Side-chain replacements in a minibinder against a DUF3037 protein

The starting design is a 66-residue minibinder, modelled with two helices lying against a DUF3037 domain-containing protein from Actinomycetes. Every structure and outcome here is a computed prediction, and none rests on a measurement of binding.

Target sequence: MNGYQYVVLRLVPRVDREEFLNVGVVLYSQDAGFLDAAWEIDERRAGCFAPGCDLDGVRAVLERLQALCRGESGRGLPTFDKPGQRFGWIIAPRSTVVQPGPVHGGLTADPGAELNRLLDAYVRT

Starting design: GLPSAAEILRAPALRALRAYRADPTPENRYQLKNQFSTFLDNDGDYGSDPEENAAFERLMRSVLAQ

Predicted structure:
Amino acid sequence: MNGYQYVVLRLVPRVDREEFLNVGVVLYSQDAGFLDAAWEIDERRAGCFAPGCDLDGVRAVLERLQALCRGESGRGLPTFDKPGQRFGWIIAPRSTVVQPGPVHGGLTADPGAELNRLLDAYVRT
Amino acid sequence: GLPSAAEILRAPALRALRAYRADPTPENRYQLKNQFSTFLDNDGDYGSDPEENAAFERLMRSVLAQ
């Protein structure tokens, strides 16, 4: 069994309206050495929810978050020695169109399977 | 304003700590270890009380030693 934390990633096109659409999940387990993100954007739902939203820009943000989870570096991404610091950076941003929800925790024998189950529960229709 | 990672991680870490202190099951230990390691990796501390911080450090050293 491995302890883990996760956040649901939210598309927030207009922060002042207090509206969001779930688009992804980030899961971190120190014990398992696991940090990864998964996402899925249904263009019809997102188009109805946020007409005129730059969905390619949203995907680019999600791709950068996944790259950070996997320890990849690139232009604009911070470099951290510890995965827990990378997770901390991900859960803090609030001024972007993609925002983290609350931090939750759990236990799992398989963090990869758990990430997919969370994606099904929160994101997939 | 915008909360720091430590501010966000504090409540889940303290919740995990309280659960472990009340009922030190293997499940609560796994949760505490993970939640608290993340909090500490992001400059978290138990607070300004030196005695609580020292007790906190002792507990985390024990948890991290497995």
């Amino acid at each position: 069994m491995n302890g883990y934390q996760y956040v649901v990633l939210r598309l927030v096109p207009r922060v002042d309206r207090e509206e969001f659409l779930n688009v992804g999940v980030v899961l971190y387990s120190q014990d398992a050495g696991f940090l990864d993100a998964a996402w899925e954007i249904d263009e019809r739902r997102a188009g109805c929810f946020a007409p005129g939203c730059d969905l390619d820009g949203v995907r680019a943000v999600l791709e950068r978050l996944q790259a950070l989870c996997r320890g990849e570096s690139g232009r604009g991404l911070p470099t951290f020695d510890k995965p827990g610091q990378r997770f901390g950076w991900i859960i803090a941003p609030r001024s972007t169109v993609v925002q983290p929800g609350p931090v939750h925790g759990g236990l799992t024998a398989d963090p990869g399977a758990e990430l997919n189950r969370l994606l099904d529960a929160y994101v997939r229709t | 304003g915008l909360p720091s990672a430590a501010e966000i991680l504090r409540a889940p870490a303290l919740r995990a700590l309280r659960a472990y202190r009340a009922d030190p099951t293997p499940e609560n230990r796994y949760q505490l270890k993970n939640q608290f390691s993340t909090f500490l990796d992001n400059d978290g501390d138990y607070g300004s009380d030196p005695e609580e911080n020292a007790a906190f450090e002792r507990l985390m050293r024990s948890v991290l030693a497995q």

The binder's first helix sets A5, I8 and L9 against target G88 and I91. Its second helix runs from target L107, past Q5 and Q30, to K82 and G84, making many polar contacts. Below, residues belong to the binder unless marked as the target's, and each candidate is compared with the incumbent, the best design so far.

What does Q31I, in the second helix, do?

Prediction: The candidate ranks far higher and becomes the incumbent. Glutamine lies against target G106 and L107 and hydrogen-bonds to the backbone of the former. Isoleucine gives up that bond but stays on the leucine, which probably suits a nonpolar partner. Elsewhere, P12 and R15 reach target V103, while K33 loses its salt bridge to target D31.

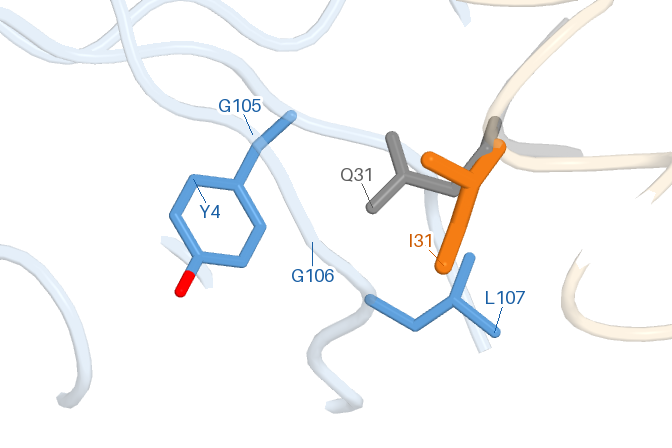
Q31I beside target Y4, G105, G106 and L107, with the old side chain gray, the new one orange and target residues blue. The close-ups each come from a single predicted structure, whose polar contacts are dashed; only those that persist from model to model count as bonds in the text.

How does T38S, further along that helix, fare?

Prediction: It is predicted to impair binding severely. Threonine hydrogen-bonds to target Q5 and nestles against target Y28 and F87, whereas the serine variant cannot be placed reliably. Serine retains a hydroxyl, so the missing methyl group is the likely cause.

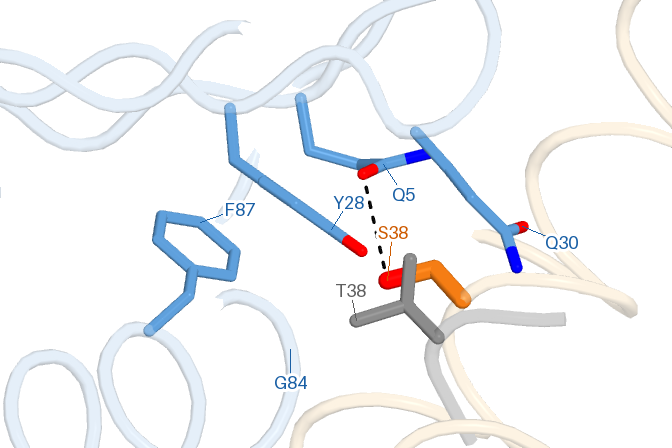
T38S among target Q5, Y28, Q30, G84 and F87.

What follows from S37Q, one position earlier?

Prediction: This candidate ranks lower. Serine's hydrogen bond to target Q30 gives way to simple contact, suggesting that the longer side chain fits this spot poorly.

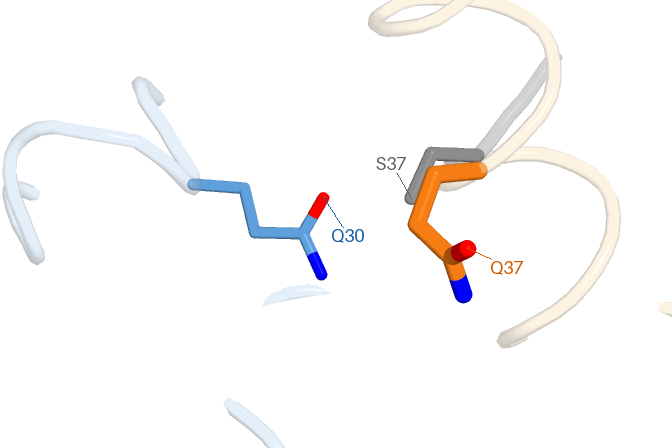
S37Q next to target Q30.

Does N34D, in the middle of the second helix, matter?

Prediction: Predicted affinity is much lower. Both side chains touch target G3, but aspartate brings a negative charge close to target D31. With the shape almost unchanged, repulsion is a plausible explanation.

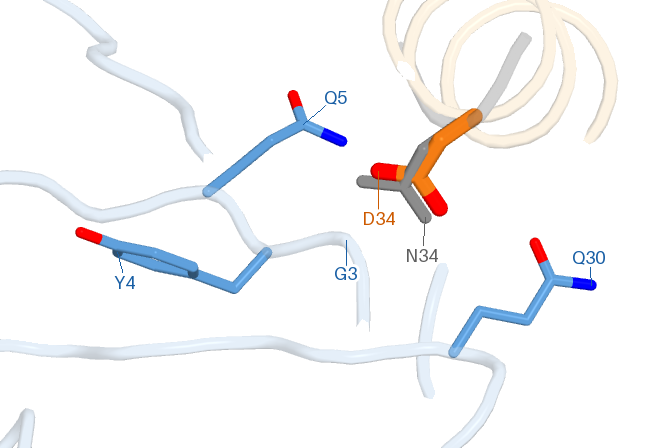
N34D with target G3, Y4, Q5 and Q30.

What happens with S37G?

Prediction: It is superior by the score and is carried forward. The hydrogen bond to target Q30 now comes from the binder's backbone, and N34 gains bonds to the backbone of target Q30 and D31. Removing the side chain may let the helix settle closer, outweighing glycine's usual cost to helix stability.

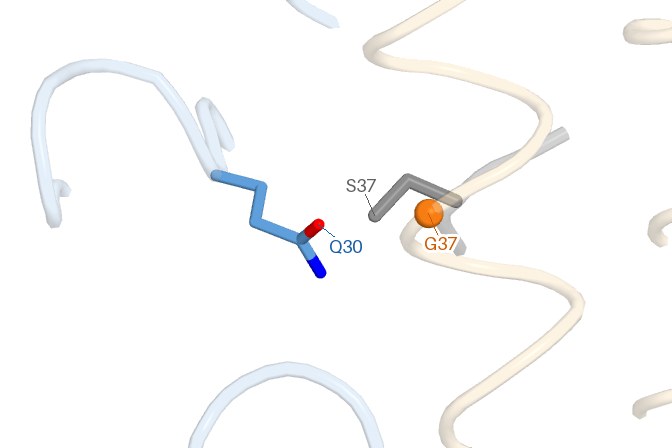
S37G alongside target Q30.

How does Y30I+Y46E, in the second helix and a following loop, compare?

Prediction: The pair is predicted to improve binding, and both replacements enter the incumbent. Y30 only grazes target D31 and L107, while isoleucine rests against that leucine. Position 46 has no lasting target contact in either form. Better nonpolar packing is a reasonable inference, but neither replacement is tested alone.

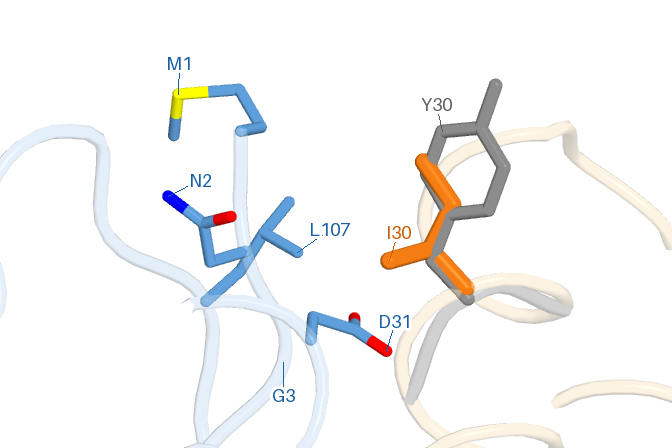
Y30I near target M1, N2, G3, D31 and L107.

What about E27R+D41Y, toward opposite ends of the second helix?

Prediction: The candidate is far inferior by the score. Arginine keeps glutamate's contact with target L107. Tyrosine lies against target K82, G84 and Q85, but lacks aspartate's salt bridge to that lysine and its hydrogen bond to target Q30. Those losses may explain the drop, although the charge reversal at 27 could contribute.

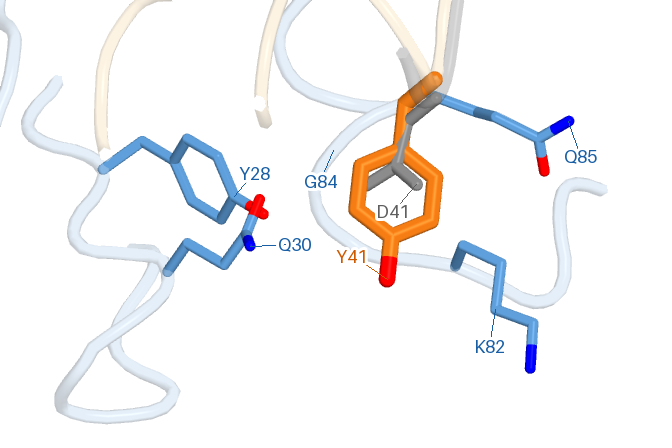
D41Y among target Y28, Q30, K82, G84 and Q85.

What is the effect of L2A+A5E, near the binder's N-terminus?

Prediction: The rank is about the same, and the incumbent stays. Shortening loop residue 2 releases target P93, while glutamate at 5 keeps the contact with target G88 and adds target A92. T38 loses some packing as L9 reaches target F87. These shifts may be minor or may offset one another.

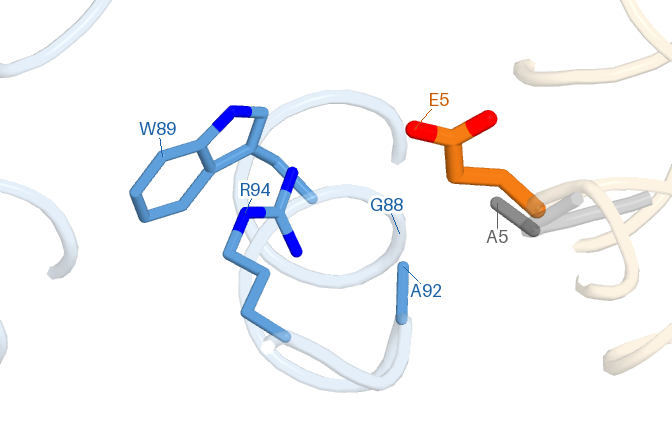
A5E beside target G88, W89, A92 and R94.

Where does I30F+Q35I, both in the second helix, rank?

Prediction: It ranks far lower. Phenylalanine merely brushes target L107, against which I30 sits steadily. Isoleucine at 35 still touches target Q5 but cannot make glutamine's hydrogen bond to the backbone of target Y4. N34 also changes its bonding partners. Either replacement, or both, could be responsible.

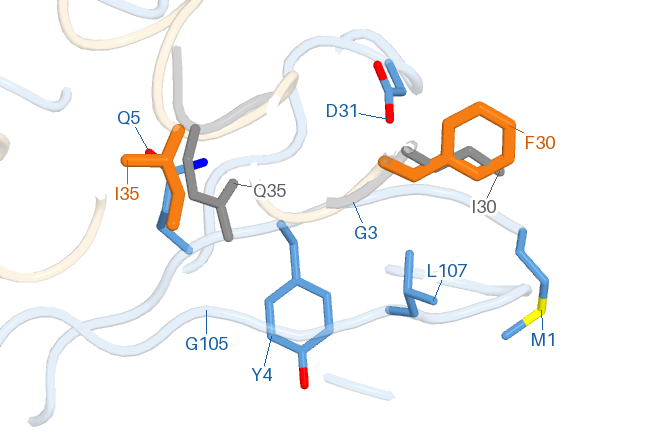
I30F+Q35I with target residues including G3, Y4, Q5 and L107.

How does N42H, late in the second helix, affect the design?

Prediction: It is predicted to impair binding. Histidine preserves asparagine's hydrogen bond to the backbone of target G84 and adds packing against target G84, Q85 and G88. The contacts do not explain the decline.

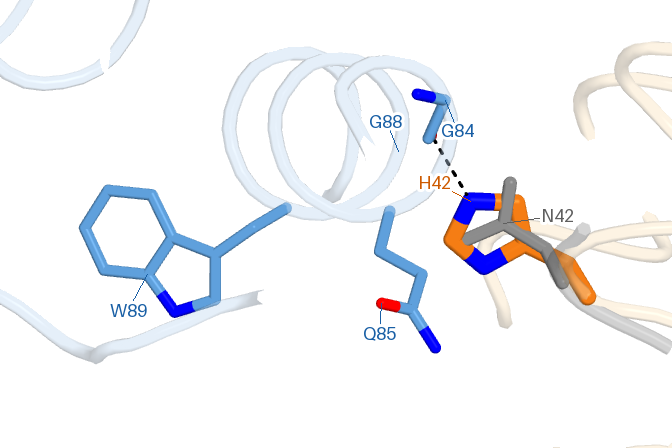
N42H near target G84, Q85, G88 and W89.

What does E27L+N42K bring?

Prediction: Predicted affinity is far lower. In the incumbent, E27 touches target L107 and N42 bonds to target G84, but the candidate has no dependable binding arrangement to compare. A lysine near target K82 might be unfavorable, though its effect cannot be separated from that of E27L.

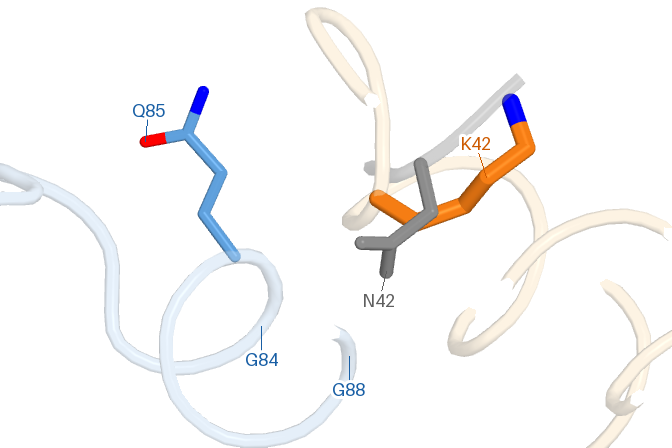
N42K with target G84, Q85 and G88.

And E27D on its own?

Prediction: The score is essentially unchanged, so E27 remains. Both acids touch target L107, suggesting that the exact length of this side chain matters little.

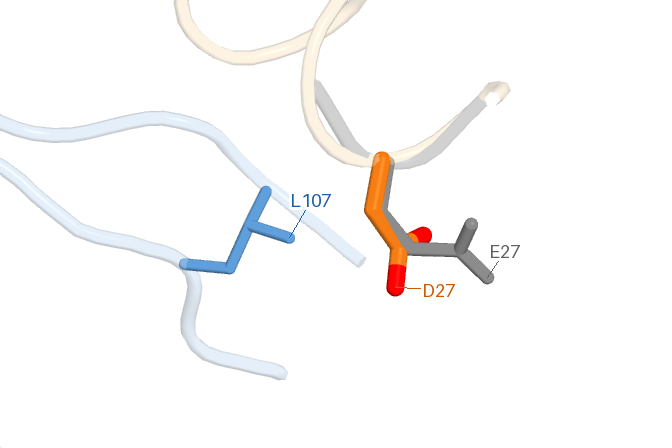
E27D beside target L107.

How does I31N+F39Y, within the second helix, turn out?

Prediction: The pair is inferior by the score. Isoleucine covers target G106 and L107, while asparagine reaches only the leucine. Neither aromatic residue at 39 engages the target consistently. The result fits a nonpolar preference at 31, although F39Y could act through the binder's own fold.

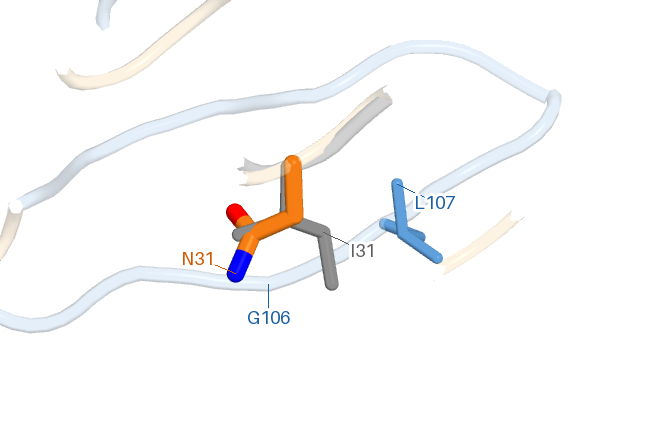
I31N next to target G106 and L107.

What does L2A do alone?

Prediction: It ranks about level with the incumbent, which is retained. Alanine loses leucine's contact with target P93, so this loop contact appears dispensable.

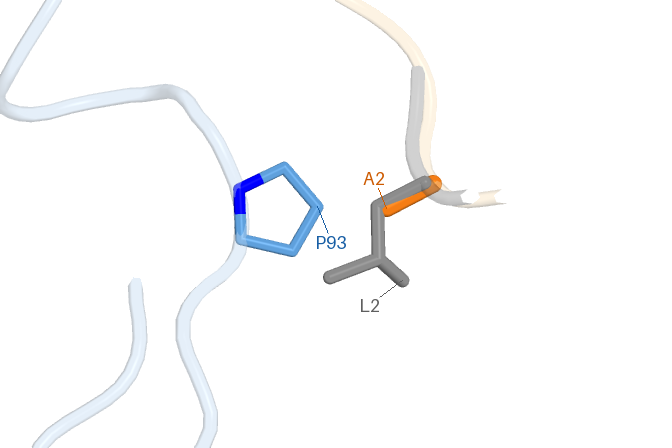
L2A near target P93.

How does I30L compare?

Prediction: Predicted affinity stays about the same, and I30 is kept. Leucine meets target L107 as isoleucine does, so either aliphatic shape seems to serve.

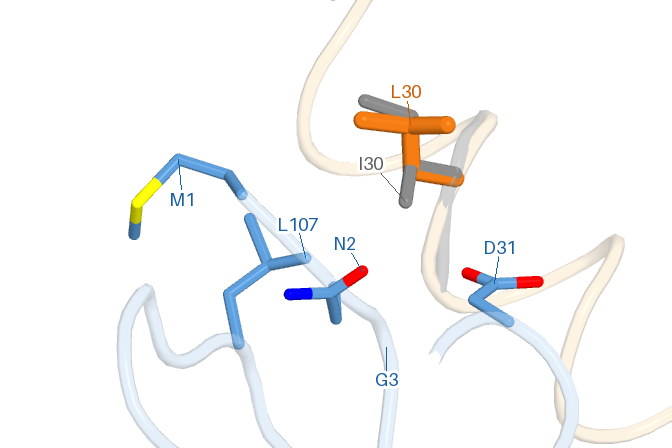
I30L with target M1, N2, G3, D31 and L107.

What results from I30S+N34V, a helical turn apart?

Prediction: The candidate ranks lower. Serine hardly reaches target L107, isoleucine's packing partner. Valine touches target G3, Y4, Q5 and D31 but cannot reproduce asparagine's bonds to the target backbone, and R15, Q35 and G37 lose hydrogen bonds too. Both replacements may contribute.

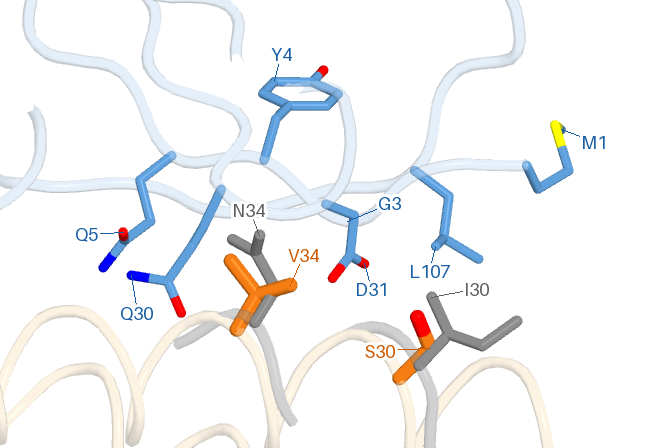
I30S+N34V among target residues including G3, Y4, Q5, Q30, D31 and L107.

How does N34K fare?

Prediction: It is predicted to impair binding greatly. Asparagine fits against target G3 and bonds to the backbone of target Q30 and D31, while lysine yields no trustworthy model of the complex. Despite the acidic neighbor, the site probably needs a compact amide more than a long, positive side chain.

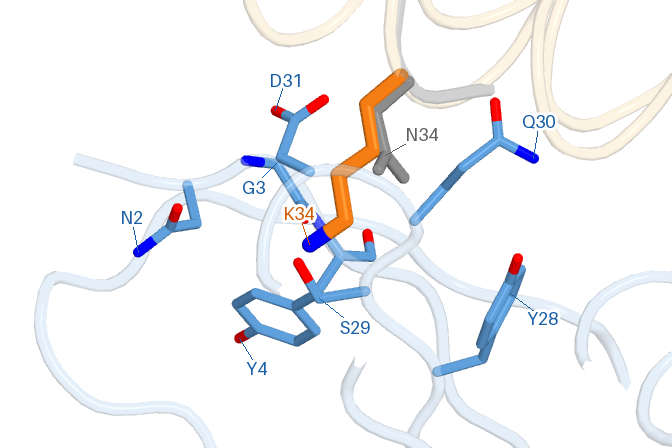
N34K laid onto the incumbent's pose, near target G3, Y4, Y28, S29, Q30 and D31.

The best design overall carries Y30I+Q31I+S37G+Y46E. It ranks far higher than the start, and its interface is predicted with confidence.

Final design: GLPSAAEILRAPALRALRAYRADPTPENRIILKNQFGTFLDNDGDEGSDPEENAAFERLMRSVLAQ

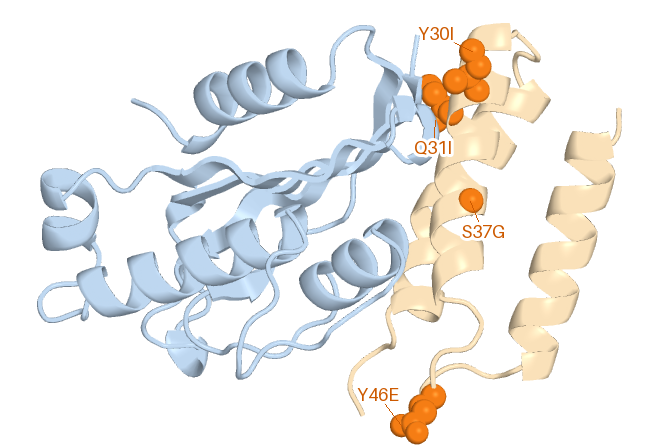
The whole final complex, with the target pale blue, the binder pale orange and side chains that differ from the start as orange spheres.

Against this target, the predictions favor a second helix that combines a nonpolar patch with closely fitted polar groups. Target L107 is best served by isoleucine at 31 and apparently by isoleucine or leucine at 30. The middle of the helix favors asparagine at 34 for bonds to the target backbone, glycine at 37 beside target Q30, and threonine at 38 against target Q5, Y28 and F87. Asparagine is preferred at 42, and the polar contacts of Q35 and D41 look worth keeping, though the evidence for those two comes from paired replacements. The first helix adds packing around target I91 and V103, while L2A and E27D are tolerated.

The predictions argue against either charge at 34, glutamine at 37, serine at 38 and histidine at 42. More tentatively, they disfavor aromatic or small polar residues at 30, and trading the helix's polar contacts at 34, 35 or 41 for packing alone.